Side-chain changes in an antibody Fv against a Medicago truncatula PLATZ protein

The starting design is an antibody Fv against a putative PLATZ family transcription repressor from Medicago truncatula, possibly just one domain of it. All structures and binding outcomes here are computed predictions, not measurements.

Target: MMCVPWLVNLLAITSFFATCEAHPNKSRNERNKFCLDCNENPLCESCIESRHKDHLVIQIRRSSYNEVVKTTEIYKHVDLLGIQTYVINSSSVVYLNKRAHAQSKRFDLEKIGHSRDSFCKRCDIYLMDSTYFCSLACKVNLWSQSHFFLYNISMILGLDFVQKNFT

Starting design: VH: QVQLVQSGAEVKKPGASVKVSCKASGYDISDYPLGWFRQAPGQGLEWIGDIYLLVRVRNYNEIFKGKATMTADTSTNTAYMELSSLRSEDTAVYYCSRDLPFGVTEYWGQGTLVTVSS VL: DIQMTQRPDSLSASVGDRVTMSCKSSQSLYLPGSGYNYLTWYQQKPGQPPKLLIYWDSYRASGVPDRFSGSGSGTDFTFTISSLQPEDIATYYCQNTYSIPTTFGQGTKVEIK

The predicted pose of the binder on its target:
């Protein structure tokens, strides 16, 4: 299920946090909502209240020029196994895409004593928890590139098969 | 061989508490949501909530908030669900489950009968 | 919360009969963004936990015989046993897996004449 149409669209969106054209004069008119039912461009709170009341909606949050989603909002809809979680404002989150300025280190880890540390299998960003991907996008992109048959099966069943193949 | 083995039947008086255990084997309980359900005699199932340690989630059905408390011990690969202030209508079989994303539940514990009577 | 209503409450049929039962939800279980209906069917025999048969309306779980099938869309779902066997005596439950709280129908009890 990692590659369902709404997830692919969500990860490609670059227009989060823009002002909503339908509600230009509302105080909370930033487009930070994504409706899984409609699979459309980002929406503001007023759009959700007016047209998406009974739909599945998640909120995208900004973290230093990057987009995150709370794990409590997405765990029922996406297989998070192997994705590095972070704690931001006391909430567990995952990144939608790789962090723009995250450190990618290839130096000798023996000198710093981090024998358990790992790097994102797709983009080589440093990971602290022996996980495999820094973000949703890295898991989806590596998966779709490398394992066409396994990708189709895993997407239908939501299996942890990808973890076995990359460890 | 994923298995979920629950603690034995309990008989309790109204006002007491009960703690049901669910020991997992064949996988790490941190890696998946572990759900809790109940089924009153002759009735259908009710979802109590789930716990998902990997992503720091504890999610309760509103009707069980303040009544149920879900915990887990990763060193023993065991989940727990505690019910407080028991009433006769809490008499039911309680199940744990390993959930997949998208609401697919293939693995269930054998059930734990909790009987509340005076 | 999404309410799930099953019909009939019980039925009797002979071995080899085609058996159908329905499940109706108080709101749509279809998610256009995924293309799936989030409706699950379980079999439960006395003293046993539920057994997963059908997920996402029409997908059979591993090891489930092909005489079991599901169909429907949105709010109206049908579960079918194409040729009833003696071991199919059980209560069958549908479940909303679209949203939380996940909710169940009251069940349809199937008996052999």
């Amino acid at each position: 299920m990692m590659c369902v149409p709404w997830l692919v669209n969500l990860l490609a969106i670059t227009s989060f946090f823009a002002t909503c054209e339908a509600h230009p004069n509302k105080s909370r008119n930033e487009r930070n909502k994504f409706c899984l039912d409609c699979n459309e461009n980002p929406l503001c709170e007023s759009c959700i209240e007016s047209r998406h009341k009974d739909h599945l909606v998640i909120q995208i949050r900004r973290s230093s020029y990057n987009e995150v989603v709370k794990t409590t909002e997405i765990y029922k809809h996406v297989d998070l196994l192997g994705i590095q979680t972070y704690v931001i404002n006391s909430s567990s989150v995952v990144y939608l895409n790789k962090r723009a300025h995250a450190q990618s280190k290839r130096f000798d880890l023996e000198k710093i004593g981090h024998s358990r540390d790992s790097f994102c299998k797709r983009c080589d960003i440093y990971l602290m928890d022996s996980t495999y991907f820094c973000s949703l996008a890295c898991k989806v992109n590596l998966w779709s590139q490398s394992h066409f048959f396994l990708y189709n099966i895993s997407m239908i069943l939501g299996l942890d098969f990808v973890q076995k193949n990359f460890t | 061989q994923v298995q979920l083995v629950q603690s034995g039947a309990e008989v309790k008086k109204p006002g007491a508490s009960v703690k049901v255990s669910c020991k997992a084997s064949g996988y790490d309980i941190s890696d998946y949501p572990l759900g809790w359900f109940r089924q009153a005699p002759g009735q259908g199932l009710e979802w109590i909530g789930d716990i998902y340690l990997l992503v720091r989630v504890r999610n309760y059905n509103e009707i069980f908030k303040g009544k149920a408390t879900m915990t887990a011990d990763t060193s023993t690969n065991t989940a727990y669900m505690e019910l407080s202030s028991l009433r006769s209508e809490d008499t039911a079989v309680y199940y744990c489950s390993r959930d997949l994303p998208f609401g697919v539940t293939e693995y269930w514990g054998q059930g734990t009968l909790v009987t509340v009577s005076s | 919360d999404i309410q799930m209503t099953q019909r009939p409450d019980s039925l009797s049929a002979s071995v080899g009969d085609r058996v159908t039962m329905s499940c109706k939800s108080s709101q749509s279980l279809y998610l256009p963004g995924s293309g799936y209906n989030y409706l699950t069917w379980y079999q439960q025999k006395p003293g046993q936990p539920p057994k997963l048969l059908i997920y996402w309306d029409s997908y059979r779980a591993s090891g489930v015989p092909d005489r079991f099938s599901g169909s429907g869309s949105g709010t109206d779902f049908t579960f079918t046993i194409s040729s009833l066997q003696p071991e199919d005596i059980a209560t069958y439950y549908c479940q909303n897996t679209y949203s939380i709280p996940t909710t169940f129908g009251q069940g349809t009890k199937v008996e052999i004449k």

Numbering is sequential along each chain. The heavy chain sits around target Tyr75 and Lys76, with CDR-H2 reaching across to Thr71, Thr85 and Ser92, and CDR-H3 lying along Lys76 to Asp79. The light chain sets CDR-L1 against target Trp6, Leu36 and Asp37, and CDR-L3 against Asp37, Leu56 and Lys76. Each variant is built on and compared with the best design so far, called the reference.

1. Tryptophan in place of heavy Tyr32, with histidine in place of heavy Phe102, is predicted to hurt binding badly. In the reference, Tyr32 only grazes target Leu81 and Asp160, while Phe102 rests on target His77 and shares a backbone hydrogen bond with Lys76. The variant has no reliable placement, so I can't tell whether the bulkier indole or the more polar imidazole is responsible.

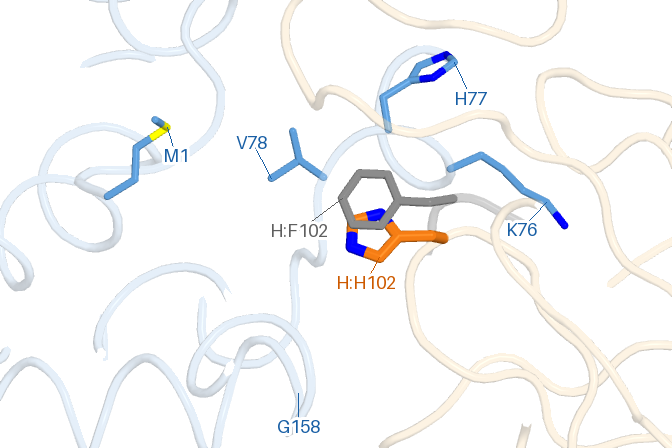
Histidine in place of heavy Phe102 near target Lys76, His77 and Val78, with the old side chain gray, the new one orange and target residues blue. Each close-up shows one of several predicted models, with close polar atoms joined by dashes; a bond that most other predictions lack is treated as absent in the text.

2. With glutamate in place of heavy Val55, glutamine in place of light Gly33 and tyrosine in place of light Ile100, predicted binding is severely impaired. Val55 nestles against target Thr71, Leu80 and Thr85, plausibly an awkward spot for a charge. Gly33 lies backbone to backbone with target Trp6, and Ile100 touches target Lys76. No clear complex emerges to separate these changes.

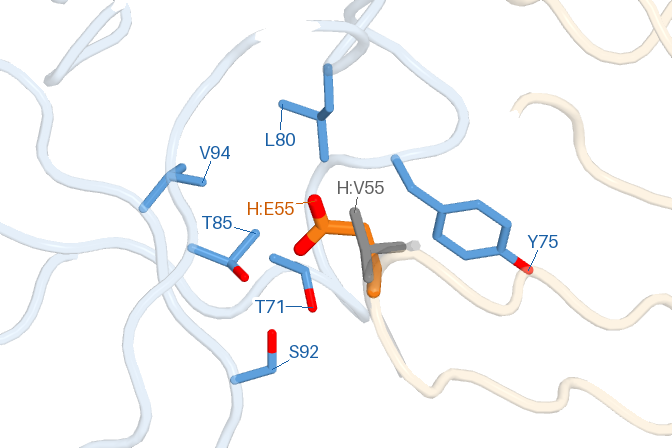
Glutamate in place of heavy Val55, overlaid on the reference pose beside target Thr71, Leu80 and Thr85.

3. Following a change to phenylalanine in place of light Leu31, predicted binding falls sharply. Leucine fits against target Leu36 and Asp37, whereas the variant finds no dependable pose. Since the change comes alone and both residues are hydrophobic, I infer a shape problem: the rigid ring probably cannot fit where the branched chain does.

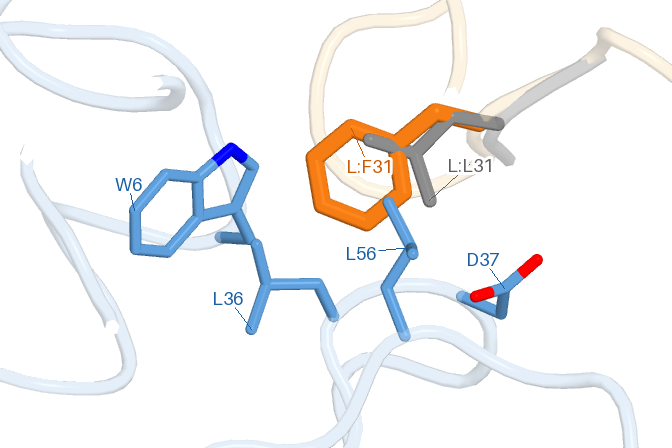
Phenylalanine in place of light Leu31, overlaid on the reference pose beside target Leu36 and Asp37.

4. Leucine in place of heavy Val55, tyrosine in place of heavy Phe102 and lysine in place of light Pro32 are together predicted to hurt binding greatly. The first two enlarge side chains lying against target Leu80 and His77, respectively. The third removes a proline that touches target Asp37 and may stiffen CDR-L1. Lysine could in principle pair with that aspartate, but the pose is too uncertain to show this.

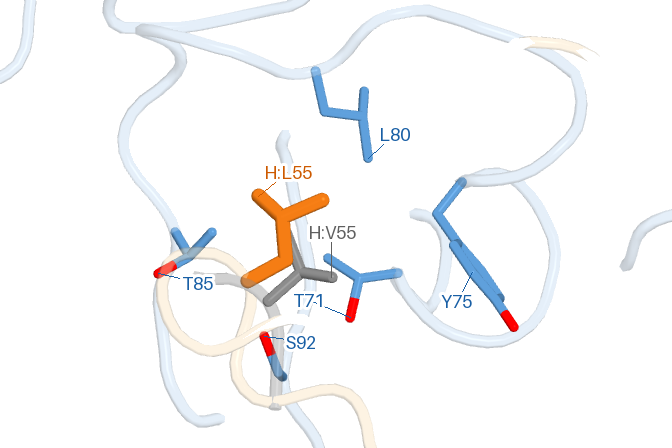
Leucine in place of heavy Val55, near target Thr71, Leu80 and Thr85.

5. With methionine in place of heavy Phe102, arginine in place of light Gly33 and glutamine in place of light Tyr36, modelled binding is heavily impaired. The variant gives up the rings touching target His77 and Met1, and adds a long, charged side chain beside target Trp6. Any of these could matter, and there is no trustworthy pose to decide among them.

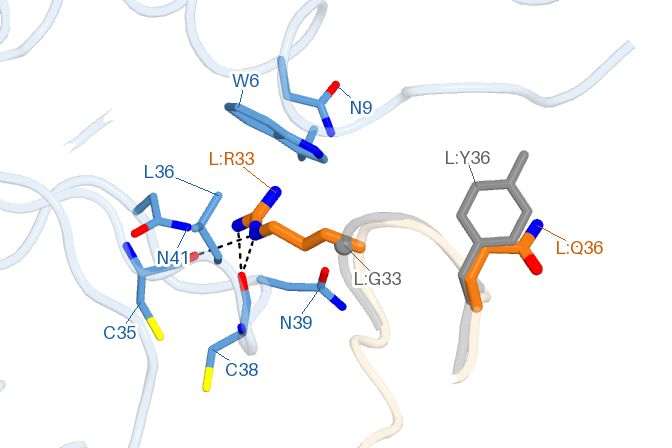
Arginine in place of light Gly33 and glutamine in place of light Tyr36, with target Trp6, Leu36 and Asn39.

6. Following a change to histidine in place of heavy Val55, predicted binding is enhanced. Histidine keeps the backbone hydrogen bonds to target Thr71 and Ser92 and the packing against Thr71 and Leu80. Where valine merely touches target Thr85, histidine hydrogen-bonds to it, which likely explains the gain. Meanwhile, heavy Tyr32 settles against target Leu81 as heavy Leu54 leaves it. This variant becomes the reference.

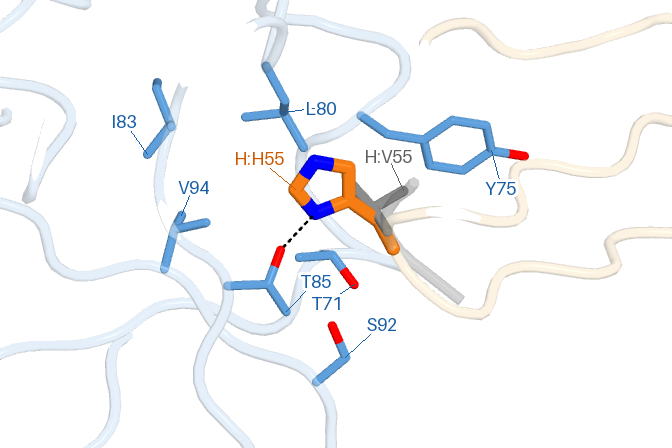
Histidine in place of heavy Val55, among target Thr71, Leu80, Thr85 and Ser92.

7. Glutamine in place of heavy Tyr52, valine in place of light Gly33 and arginine in place of light Tyr59 are predicted to hurt binding substantially. Tyr52 leans on target Tyr75 and Leu80, and Tyr59 on target Met2. Gly33 now has backbone hydrogen bonds with target Trp6 and Asp37. Losing the rings or crowding that close approach could each explain why no convincing complex forms.

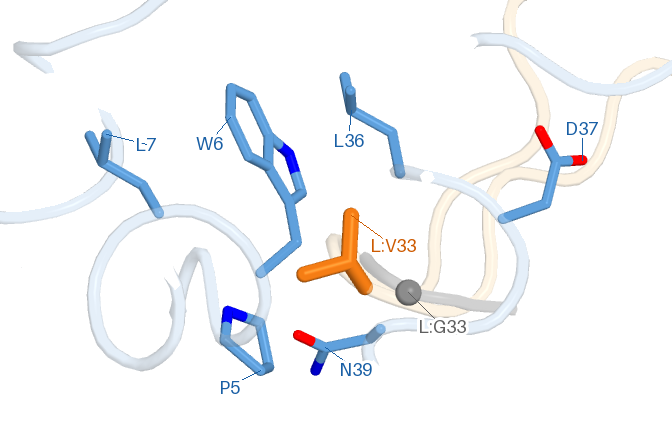
Valine in place of light Gly33, overlaid on the reference pose beside target Trp6, Leu36 and Asp37.

8. With glycine in place of heavy Asp50, valine in place of light Tyr30 and leucine in place of light Gly33, predicted binding is strongly impaired. Asp50 hydrogen-bonds to target Tyr75 and forms a salt bridge with Lys76, which glycine cannot do. Tyr30 only brushes target Asp37. The lost carboxylate is an obvious suspect, but so is the bulk at light position 33, and the pose is unresolved.

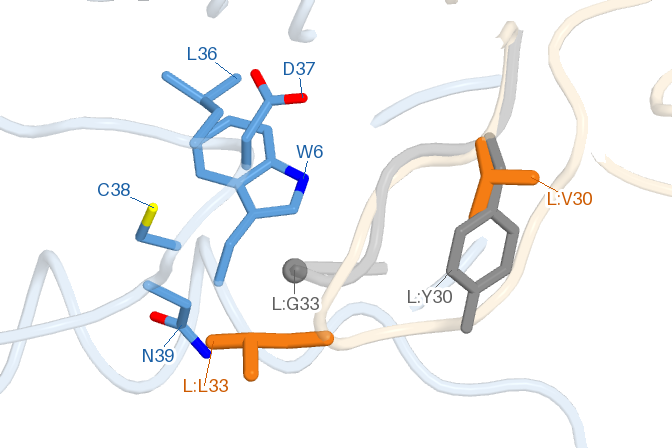
Leucine in place of light Gly33 and valine in place of light Tyr30, overlaid on the reference pose near target Trp6 and Asp37.

9. Following changes to leucine in place of heavy Phe102 and lysine in place of light Arg60, predicted binding is reduced. Leucine keeps the backbone hydrogen bond with target Lys76 but loses the ring's packing against target Leu56, His77 and Ile156. Heavy Tyr32 and Pro33 also slip off target Leu81 and Tyr75. Arg60 only skims target Asn165, and lysine has no lasting contact, so the missing ring seems the likelier cause.

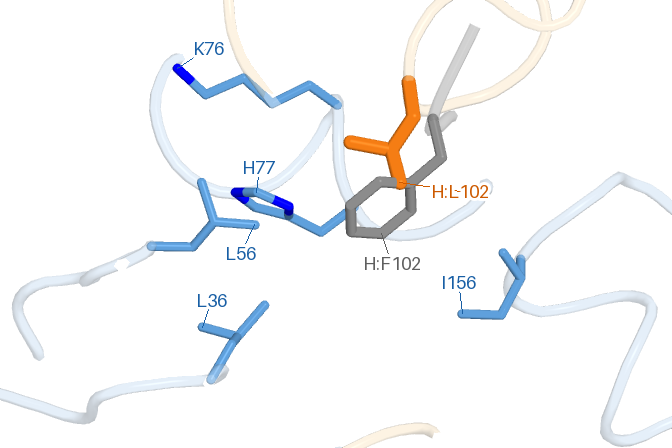
Leucine in place of heavy Phe102, near target Leu56, Lys76, His77 and Ile156.

10. Tyrosine in place of light Trp56, with arginine in place of light Tyr98, is predicted to hurt binding. Tryptophan covers target Met2, Ile153, Ile156 and Leu157, while tyrosine holds no stable contact there. Arg98 turns the hydrogen bond to target Asp37 into a salt bridge and still touches Leu56, but heavy Pro101 and Phe102 lose some packing. The new charge pair apparently cannot offset the lost hydrophobic contact.

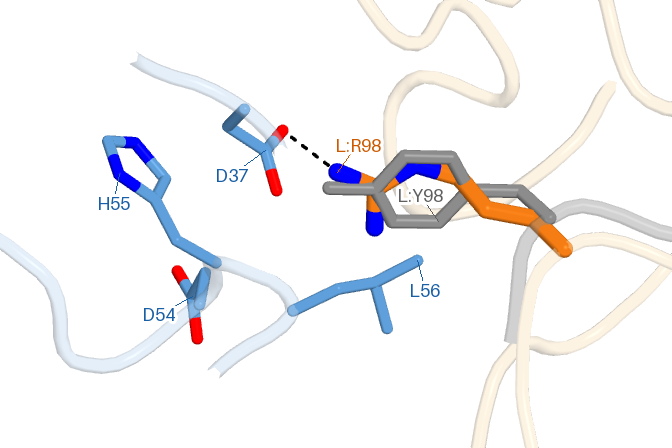
Arginine in place of light Tyr98, near target Asp37 and Leu56.

11. With methionine in place of heavy His55 and serine in place of light Gly33, predicted binding is improved. Methionine trades the hydrogen bond to target Thr85 for packing and retains the other contacts. Serine packs against target Trp6 instead of bonding to its backbone, keeps the Asp37 backbone bond, touches Asn39 and hydrogen-bonds to the Leu36 backbone. A small hydroxyl side chain seems to suit this spot, though neither change is tested alone. Light Gln27 also reaches target Asp54, while heavy Tyr32 and Pro101 ease off Leu81 and Asp79. Both changes enter the reference.

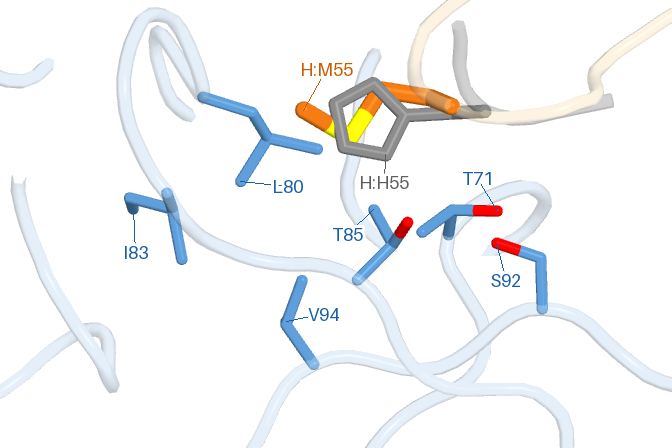
Methionine in place of heavy His55, among target Thr71, Leu80, Thr85 and Ser92.

12. Following changes to tryptophan in place of heavy Asn59 and leucine in place of light Ala61, predicted binding drops steeply. Asn59 hydrogen-bonds to target Tyr75, and Ala61 is only just in reach of target Asn165. A large indole might disrupt the polar contacts around Tyr75, but without a credible pose that remains a guess.

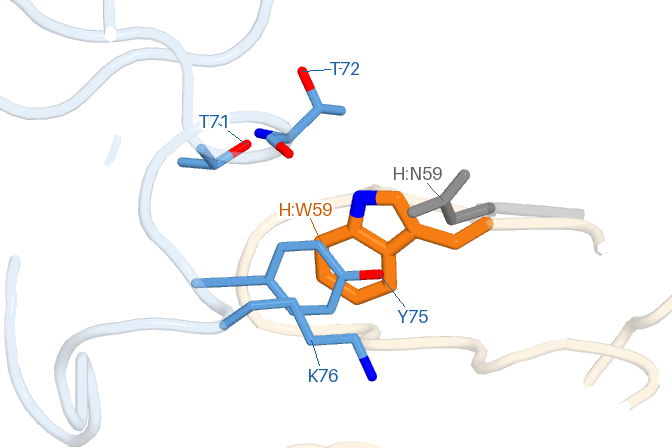
Tryptophan in place of heavy Asn59, overlaid on the reference pose beside target Tyr75 and Lys76.

13. Phenylalanine in place of both heavy Leu54 and light Leu31, with leucine in place of light Pro32, is predicted to hurt binding severely. Leu54 hardly meets target Thr85, whereas Leu31 and Pro32 sit against target Asp37. No firm pose emerges. Phenylalanine at light position 31 does the same alone in variant 3, so it may be sufficient here.

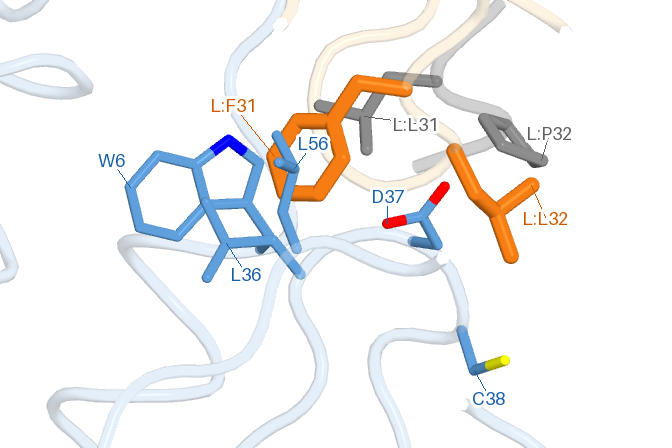
Phenylalanine in place of light Leu31 and leucine in place of light Pro32, overlaid on the reference pose near target Leu36 and Asp37.

14. With threonine in place of light Ser33 and aspartate in place of light Tyr36, modelled binding is greatly impaired. Threonine keeps the hydroxyl but adds a methyl close to target Trp6 and Leu36. Aspartate swaps the ring lying on target Met2 for a charge. Either could be at fault, as the variant has no well-defined placement.

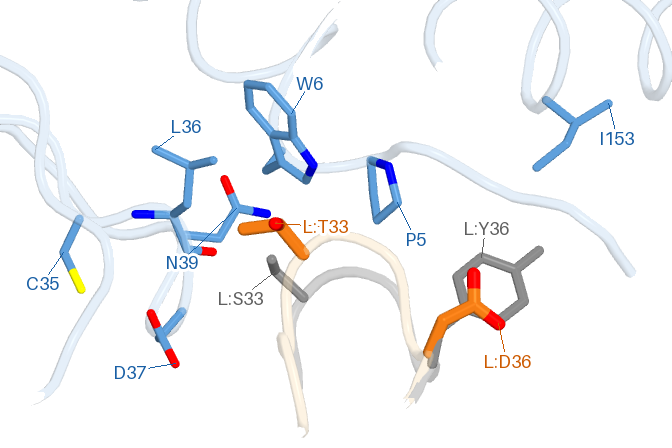
Threonine in place of light Ser33 and aspartate in place of light Tyr36, overlaid on the reference pose with target Trp6, Leu36 and Ile153.

15. Following changes to threonine in place of heavy Val57, leucine in place of heavy Phe102 and glutamate in place of light Tyr36, predicted binding is much reduced. These positions pack against target Thr71, Thr72 and Tyr75, against Leu56 and His77, and against Met2, respectively. Each change removes nonpolar surface, which may be why the complex no longer settles.

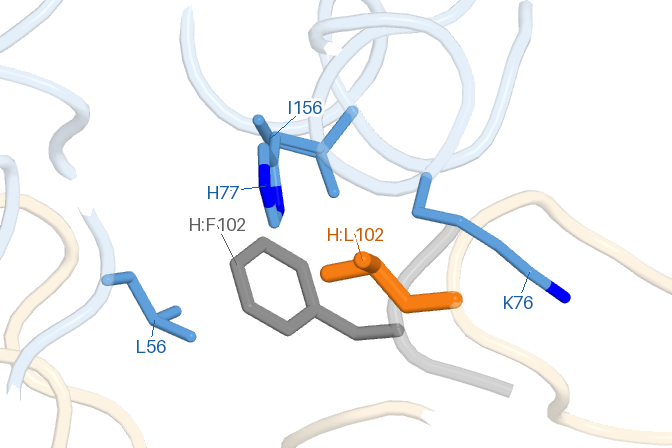
Leucine in place of heavy Phe102, overlaid on the reference pose near target Leu56 and His77.

16. Tyrosine in place of both heavy Leu100 and heavy Phe102, with tryptophan in place of light Tyr59, is predicted to hurt binding. Leu100 packs against target Leu157 and Phe161, but tyrosine only grazes Asp79 and Asp160. Tyr102 gains a hydrogen bond to target His77 yet loses the Leu56 packing and the Lys76 backbone bond. Trp59 leaves target Met2. Heavy Pro101, heavy Glu106 and light Trp56 also lose contacts along target Ile153 to Phe161, suggesting that this whole patch loosens.

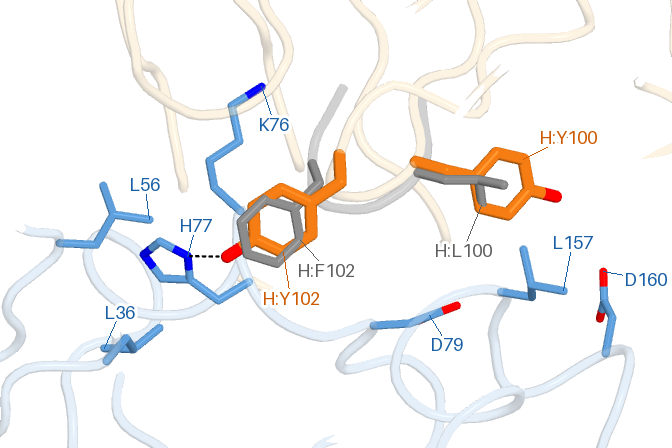
Tyrosine in place of heavy Phe102 and heavy Leu100, near target His77, Asp79, Leu157 and Asp160.

17. With arginine in place of heavy Tyr32, lysine in place of light Ser99 and aspartate in place of light Ile100, predicted binding is improved. Arg32 exchanges a hydrogen bond to target Asp160 for a salt bridge with Asp79. Where serine only brushes target Leu56, Lys99 packs against it and hydrogen-bonds to the Asp54 and His55 backbone. Asp100 forms a salt bridge with target Lys76, which isoleucine merely touches. Better charge matching probably outweighs light Tyr36 and Tyr59 leaving target Met2, though the credit can't be divided. All three changes are kept.

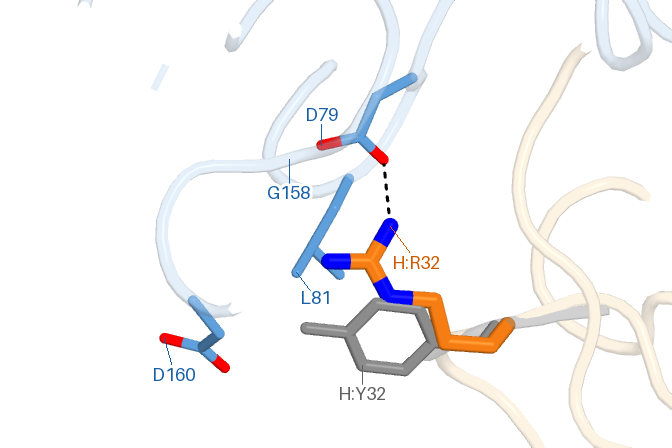
Arginine in place of heavy Tyr32, near target Asp79, Leu81 and Asp160.

Variant 17 is the best design overall, with a confidently modelled interface and far better predicted binding than the start. It carries heavy Arg32 and Met55, and light Ser33, Lys99 and Asp100.

Final design: VH: QVQLVQSGAEVKKPGASVKVSCKASGYDISDRPLGWFRQAPGQGLEWIGDIYLLMRVRNYNEIFKGKATMTADTSTNTAYMELSSLRSEDTAVYYCSRDLPFGVTEYWGQGTLVTVSS VL: DIQMTQRPDSLSASVGDRVTMSCKSSQSLYLPSSGYNYLTWYQQKPGQPPKLLIYWDSYRASGVPDRFSGSGSGTDFTFTISSLQPEDIATYYCQNTYKDPTTFGQGTKVEIK

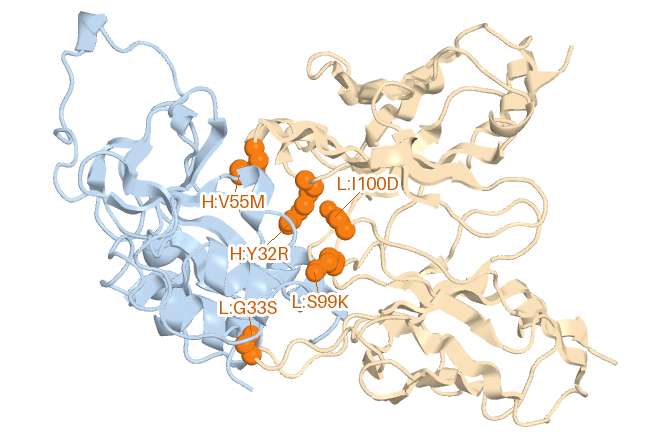
The final complex, with the target pale blue, the binder pale orange and side chains that differ from the start as orange spheres.

So what does this target want? The predictions favor a firm hold on target Tyr75 and Lys76, with heavy Asp50 and Asn59 hydrogen-bonding to the tyrosine, heavy Tyr52 and Val57 packing against it, and heavy Asp50 and light Asp100 pairing with the lysine. They also favor positive side chains at heavy 32, facing target Asp79, and light 99, facing the target Asp54 and His55 backbone.

For packing, they favor phenylalanine at heavy 102 against target Leu56 and His77, with leucine at heavy 100 and tryptophan at light 56 covering target Ile153 to Phe161. Heavy 55 does well with histidine or methionine against target Thr71, Leu80 and Thr85. CDR-L1 does best with leucine at 31, proline at 32 and a small residue at 33, serine in the best design.

The clearest thing to avoid is phenylalanine at light 31. Anything larger than serine at light 33, replacing heavy Phe102, and trading hydrophobic packing for polar groups also look unfavorable in the predictions, though those changes only appear alongside others.